# Recognition of a Fusarium DUF7053 protein by a minibinder

The target is a DUF7053 domain-containing protein from Fusarium, possibly a single domain of it.

Target sequence: MRSKHRVLVTAPIPSLVPPEVVLAHIQTFTPLLKHNAVFTSFSEIPPDTARVHSEPFFGPPNSSVRSFLCFQRLELVAGLTQDEYWPITFLKIHNGVRARVDARASVTVWIECLVRQAQDPGTPSSSGTSSGSGTPSSSGTLTDEWELFEEVVVEAHGLLMPFVSRMTEVAHRGICQRIMDDIIESRKSGKAV

Starting binder: EIIKFTFDELYKLFQRGKGHGFTKGETRKEFKKLYKDMDPSDRFYFAFYIFFYDYFNDDDDDD

Predicted complex (target, then binder):
């Protein structure tokens, strides 16, 4: 009996920051690891090619595939710690990245991180393709404002899901804002990313 | 060196970390099936996820 849980995280991209700068930054992959709230370190590893080719979420063969081993430290009791590691594989897509984690105890995580236009001001049914919205009364459409967006889906056994979903939420809470804060700070010091 | 948990220890930890929407008999039966169906090494990681939940559950009662 397996179930799925979704986590959605966003942060605005300030108008002073070009969206293409944010996109290039996340497409290096490591900002998503650096700003994950539970990983203490990470290192690059060779990808599991068979696993990558069998994953529909990754689409057809993609030369941008990279894999990392991420480390998490947890204190089980006072003075006793356990270090655990999690493999993650990324690839680029045109407006962001996709990733997959194969965690222990048959837990699977899919991550999609995108740079996209915000659709907030006064238009509830907003989309680049919703030309047939049919209600011109509100003048809101796509805005010139951009956002960094992340969707995380975790799949696990239903009895595990309360615990795993909390771990996922803690790991990704605020990640987009932390990535944006890092970009903004680096640009203050000299317009470098 | 992975800490080993008996079924009863792991089940008690699971019950403490999750509310009880089901009867104890049904939950225990499902949990025992999951425990037996897991690879033995993955049983520790079950406990790891439960410890993670306890560690980061700041809305625990009675702070």
């Amino acid at each position: 009996m397996r179930s799925k849980h979704r986590v959605l995280v966003t942060a605005p991209i300030p108008s002073l920051v070009p969206p293409e700068v944010v996109l290039a930054h996340i497409q290096t992959f490591t900002p998503l690891l650096k700003h994950n709230a539970v990983f203490t370190s990470f290192s690059e590893i060779p990808p599991d090619t068979a696993r990558v080719h069998s994953e529909p979420f990754f689409g057809p063969p993609n030369s941008s595939v990279r894999s990392f081993l991420c480390f998490q430290r947890l204190e089980l009791v006072a003075g006793l710690t356990q270090d655990e590691y999690w493999p993650i594989t990324f690839l680029k897509i045109h407006n962001g990245v996709r990733a997959r984690v194969d965690a222990r105890a048959s837990v699977t995580v899919w991550i999609e991180c995108l740079v996209r236009q915000a659709q907030d001001p006064g238009t509830p049914s907003s989309s680049g393709t919703s030309s047939g919205s049919g209600t011109p009364s509100s003048s809101g459409t796509l805005t010139d404002e951009w956002e960094l967006f992340e969707e995380v889906v975790v799949e696990a056994h239903g009895l595990l899901m309360p615990f795993v979903s909390r771990m996922t939420e803690v790991a990704h809470r605020g990640i987009c804002q932390r990535i944006m804060d890092d970009i903004i700070e680096s640009r203050k010091s000299g317009k470098a990313v | 060196e992975i800490i080993k948990f008996t079924f009863d220890e792991l089940y008690k930890l699971f019950q403490r970390g999750k509310g009880h929407g089901f009867t104890k008999g049904e939950t225990r039966k499902e949990f025992k099936k999951l425990y037996k169906d897991m690879d033995p090494s993955d049983r520790f990681y079950f406990a790891f996820y439960i410890f993670f939940y306890d560690y980061f559950n700041d809305d625990d009662d009675d702070d």

All structures and binding outcomes here are computed predictions, and none comes from an assay.

The 63-residue binder lays its aromatic-rich third helix across target strand residues, including L74, E84 and W86, and a helical surface running from L160 to V170. Its first two helices add contacts around target L159 and F163. Each variant mutates the reference, the best binder so far.

## Variant 1

The mutations are Y to Q at position 45, F to I at 48 and F to V at 52. Y45 hydrogen-bonds to target E84, F48 touches target L74 and W86, and F52 reaches target V38, M167 and V170.

The variant is predicted to engage the target far less strongly than the reference. It cannot be placed reliably, perhaps because removing three rings leaves too little surface for packing.

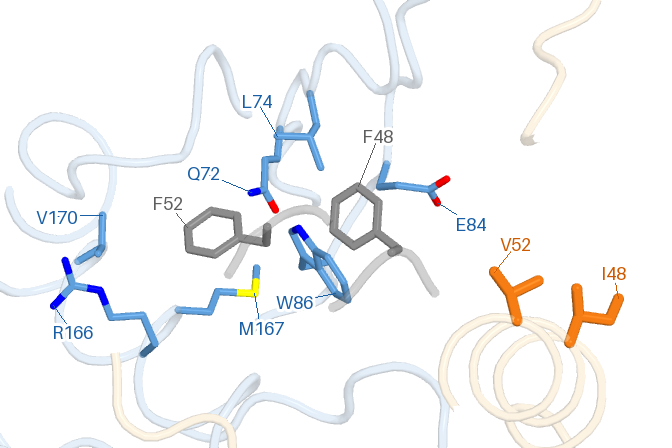
F48I and F52V overlaid on the reference pose near target L74, W86 and M167, with old side chains gray, new ones orange and target residues blue. In every panel, a dashed line is a polar contact in that particular model; the text counts only contacts that most of the models share.

## Variant 2

Y changes to K at position 55, where the ring lies against target L74.

This produces tighter predicted binding, and the variant becomes the reference. K55 still touches L74. Its hydrocarbon stem apparently suffices, while its charge may suit nearby target E75, although no salt bridge appears.

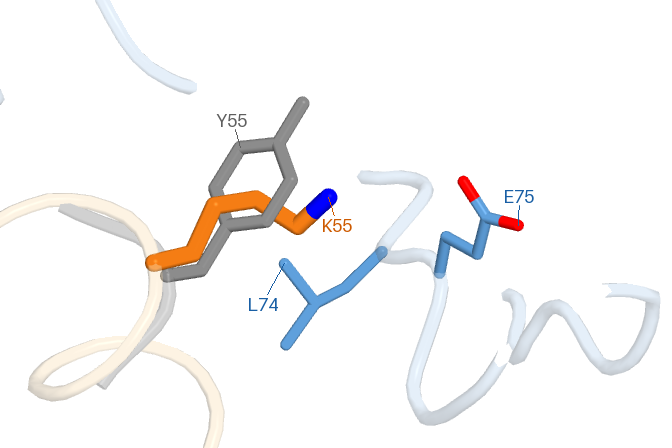
Y55K with target L74 and E75.

## Variant 3

Y changes to D at position 45, replacing a side chain that touches target R104 and hydrogen-bonds to target E84.

The computed effect on binding is unfavorable. D45 forms a salt bridge with R104 but sits close to the like charge of E84, and binder F46 loses target F163. Repulsion probably outweighs the new ion pair.

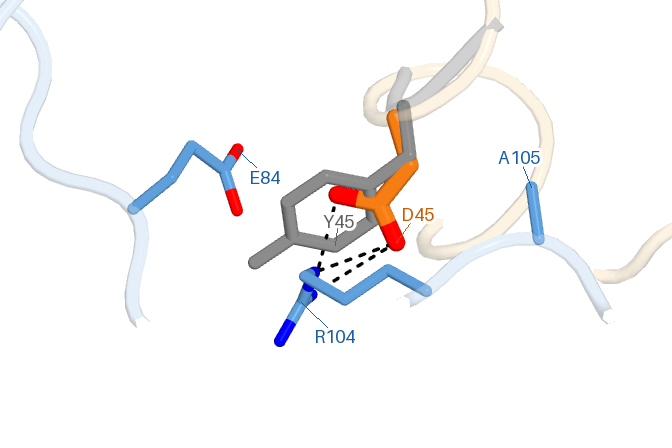
Y45D with target E84, R104 and A105.

## Variant 4

The mutations are L to V at position 34, I to R at 50 and F to L at 52. L34 touches target H157 and L159, I50 meets target F163, and F52 lies among target V38, L74, M167 and V170.

The modelled binder engages the target much less strongly, and its position is uncertain. Two smaller side chains and a charge beside F163 could each disrupt nonpolar packing.

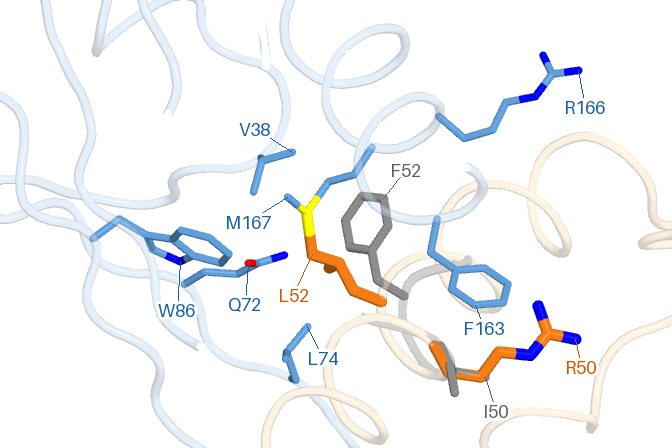
F52L and I50R with target V38, L74, F163 and M167.

## Variant 5

F changes to R at position 22, a loop site without persistent target contact.

The prediction is far weaker binding, with no dependable placement. The contacts do not explain this, though F22 may support the binder's own fold.

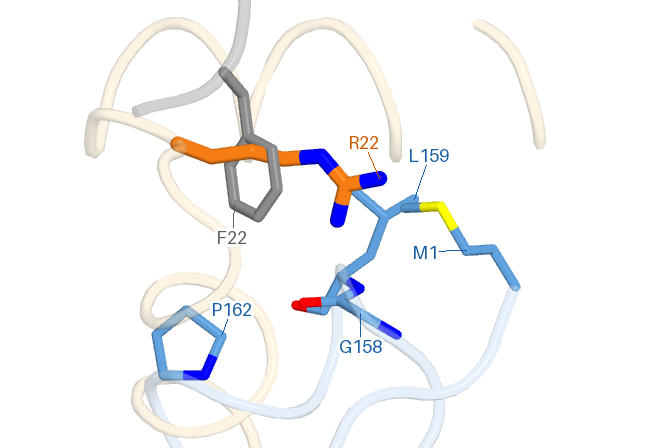
F22R overlaid on the reference pose near target L159 and P162.

## Variant 6

The mutations are D to E at position 42, Y to A at 45 and Y to L at 49. D42 touches target A105, and Y45 bonds to target E84. Y49 meets target W86, V107, L160, V164 and M167 and hydrogen-bonds to the target's R104 backbone.

Their predicted effect on binding is favorable, and all three enter the reference. E42 keeps A105, A45 touches R104, and L49 retains W86, V164 and M167. Both tyrosine hydrogen bonds disappear, but binder S41 now bonds to R104, and binder I3 and L34 gain target Q82 and L160, respectively. Smaller side chains may let the helix settle differently, though no mutation can be credited alone.

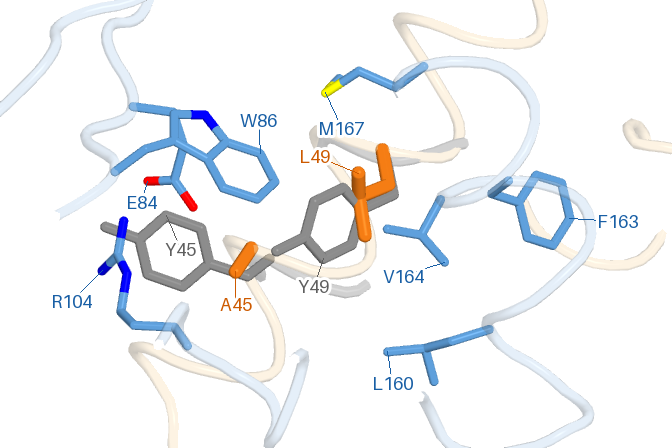
Y49L and Y45A with target E84, W86, R104 and M167.

## Variant 7

The mutations are F to Y at position 14, K to L at 18 and Y to W at 53. F14 touches target L159 and F163, K18 has no lasting partner in this reference, and Y53 meets target F163 and R166.

The variant is expected to engage the target far less strongly. Y14 and W53 keep their partners and L18 gains target P162 and F163, but binder I3 loses target Q82 and binder F22 loses L159. Extra bulk around F163 may disturb the wider fit.

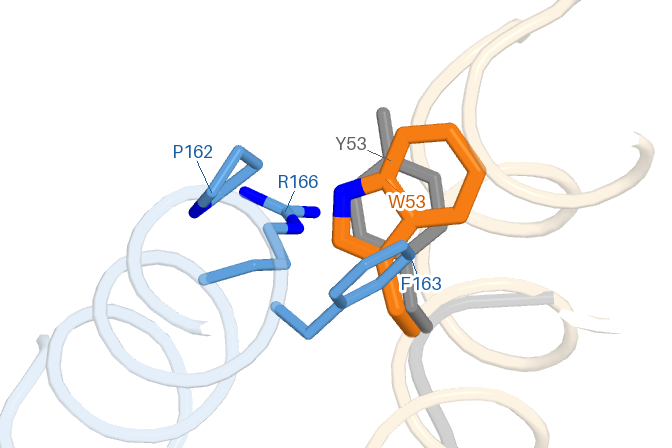
Y53W with target P162, F163 and R166.

## Variant 8

The mutations are L to T at position 34, F to E at 52 and F to K at 56. L34 touches target H157, L159 and L160. Both phenylalanines touch target V170, and the backbone of F56 hydrogen-bonds to target R166.

Much weaker binding is predicted, and no reliable complex emerges. Plausibly, T34 and E52 are too polar for their surroundings, while K56 repels R166.

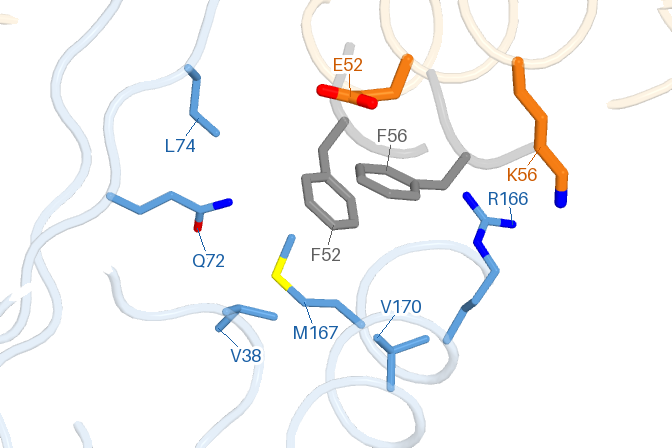
F52E and F56K with target L74, R166, M167 and V170.

## Variant 9

The mutations are F to Y at position 31, L to F at 49 and F to Y at 51. F31 touches target L159, L49 meets target W86, V164 and M167, and F51 rests against target L76.

The modelled effect on binding is strongly unfavorable, leaving the pose unresolved. Position 49 has already held a ring, so the hydroxyls added beside target leucines are reasonable, though unproven, suspects.

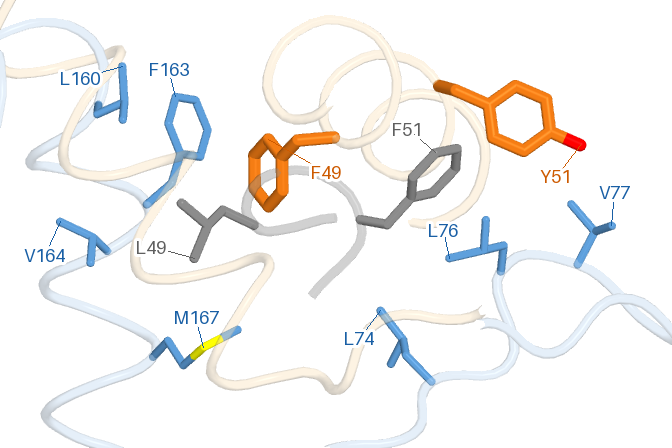
L49F and F51Y overlaid on the reference pose near target L76, V164 and M167.

## Variant 10

The mutations are F to Y at position 48, L to A at 49 and F to P at 52. F48 spans the target strands around Q72, L74, Q82 and E84, while L49 and F52 join it against target M167.

The variant is predicted to bind far less strongly, and its pose shifts. Y48 moves toward target E75 and L76, A49 keeps only M167, and P52 has no stable contact. Lost bulk and a helix distorted by proline probably outweigh new hydrogen bonds to target H157 and Q82.

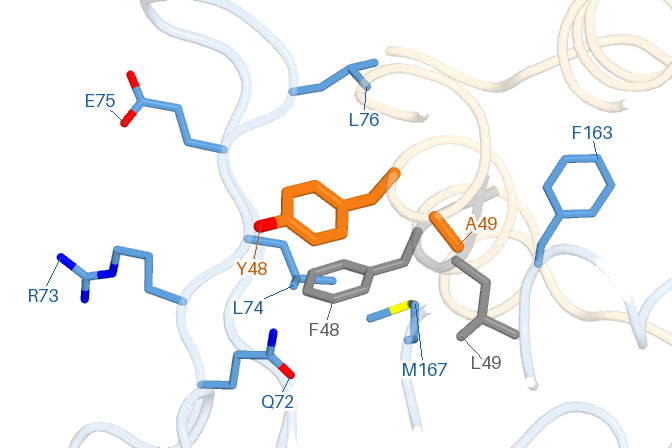
F48Y and L49A with target L74, E75, L76 and M167.

## Variant 11

The mutations are M to F at position 38, E to Q at 42 and F to N at 56. M38 lies in a loop without a regular target partner, E42 touches target A105, and F56 contacts target R166 and V170.

These produce far weaker computed binding and no trustworthy placement. N56 may give up nonpolar contact without compensation, but the cause remains unclear.

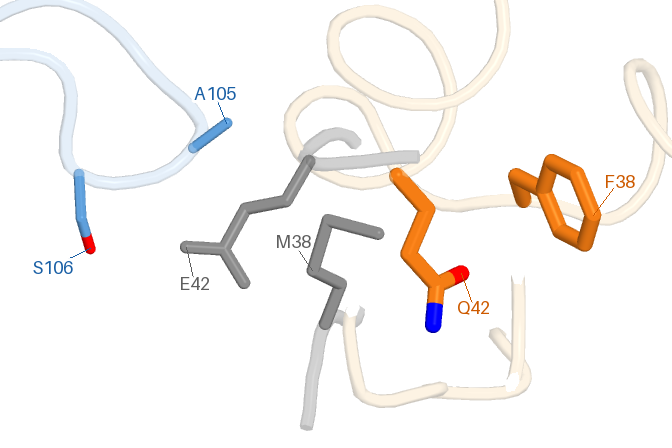
E42Q and M38F with target A105 and S106.

## Variant 12

The mutations are E to N at position 30, E to M at 42 and F to M at 46. E30 grazes target L159, E42 touches target A105, and F46 meets target L160 and F163.

The expected effect on binding is unfavorable. N30 and M42 keep their contacts and binder M38 gains A105, but M46 loses F163. The missing ring contact may matter, as may the removal of two negative charges.

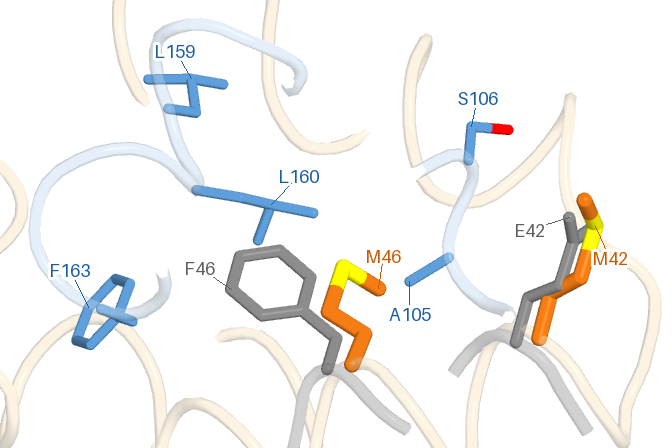
F46M and E42M with target A105, L160 and F163.

## Variant 13

Y changes to P at position 53, where the ring lies against target F163 and R166.

Predicted engagement is much weaker than that of the reference, with no convincing pose. Proline removes the ring and lacks the backbone NH that a helix needs, so both packing and local structure probably suffer.

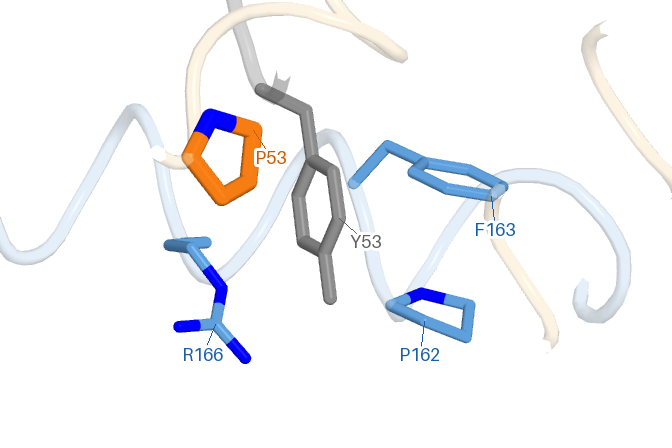
Y53P with target P162, F163 and R166.

## Variant 14

The mutations are G to A at position 17, L to Y at 49 and F to D at 56. G17 only brushes target F163, L49 meets target W86, V164 and M167, and F56 contacts target R166 and V170.

They produce tighter predicted binding and pass into the reference. A17 rests against F163, and D56 forms a salt bridge with R166. The restored Y49 regains target V107, L160 and the hydrogen bond to the target's R104 backbone, while binder K55 reaches target E75. Fuller packing and charge pairing may both contribute, but their shares cannot be separated.

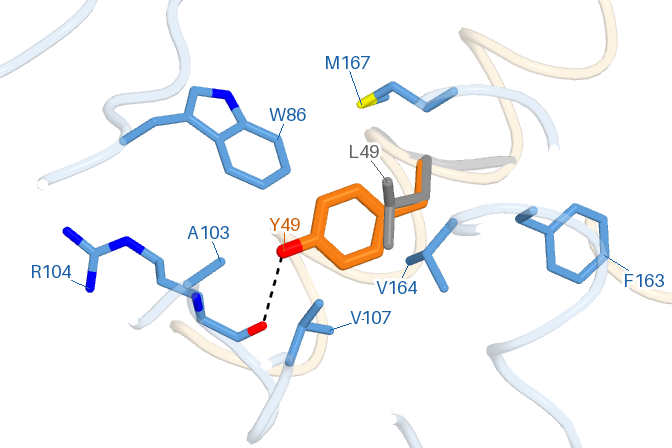
L49Y with target W86, R104, V107 and M167.

## Variant 15

F changes to E at position 48, where the ring touches target Q72, L74, Q82, E84 and M167.

The computed effect on binding is sharply unfavorable, and the binder cannot be confidently positioned. Glutamate probably sacrifices broad packing while bringing negative charge near E84.

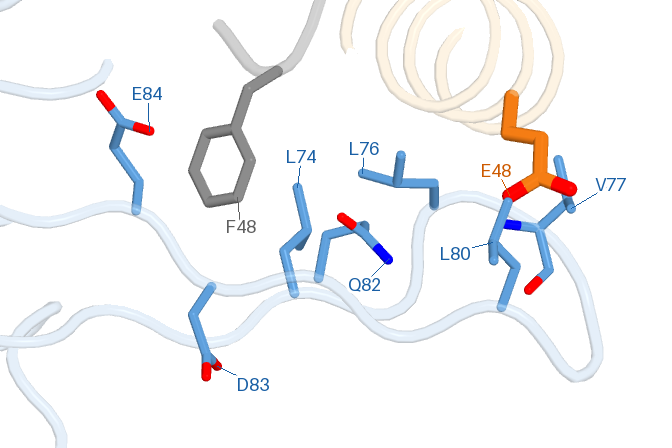
F48E overlaid on the reference pose near target L74, Q82 and E84.

## What the target favors

The best design is variant 14, which carries G17A, D42E, Y45A, Y55K and F56D. It has a confidently modelled interface and is predicted to bind far better than the starting binder.

Final binder: EIIKFTFDELYKLFQRAKGHGFTKGETRKEFKKLYKDMDPSERFAFAFYIFFYDKDNDDDDDD

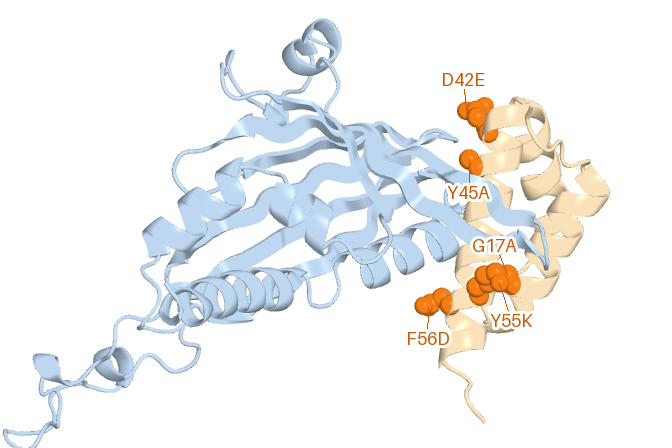
The whole final complex, with the target pale blue, the binder pale orange and side chains that differ from the start as orange spheres.

The predictions favor an intact third helix with an aromatic core. Binder F48 covers the target strands and F52 reaches target V38, M167 and V170. Every variant replacing either fares far worse, although only F48 is tested alone. Position 49 accommodates leucine or tyrosine, with tyrosine reaching further and bonding to the target backbone. Binder F14, F31, L34, F46, I50 and Y53 supply nonpolar cover for target L159, L160 and F163.

Around this core, the models favor lysine at 55 near target E75 and, on the evidence of combined mutations, aspartate at 56 against target R166 and alanine at 17 and 45. They argue against acids at 45 or 48 near target E84, proline in the third helix, and arginine in place of loop residue F22.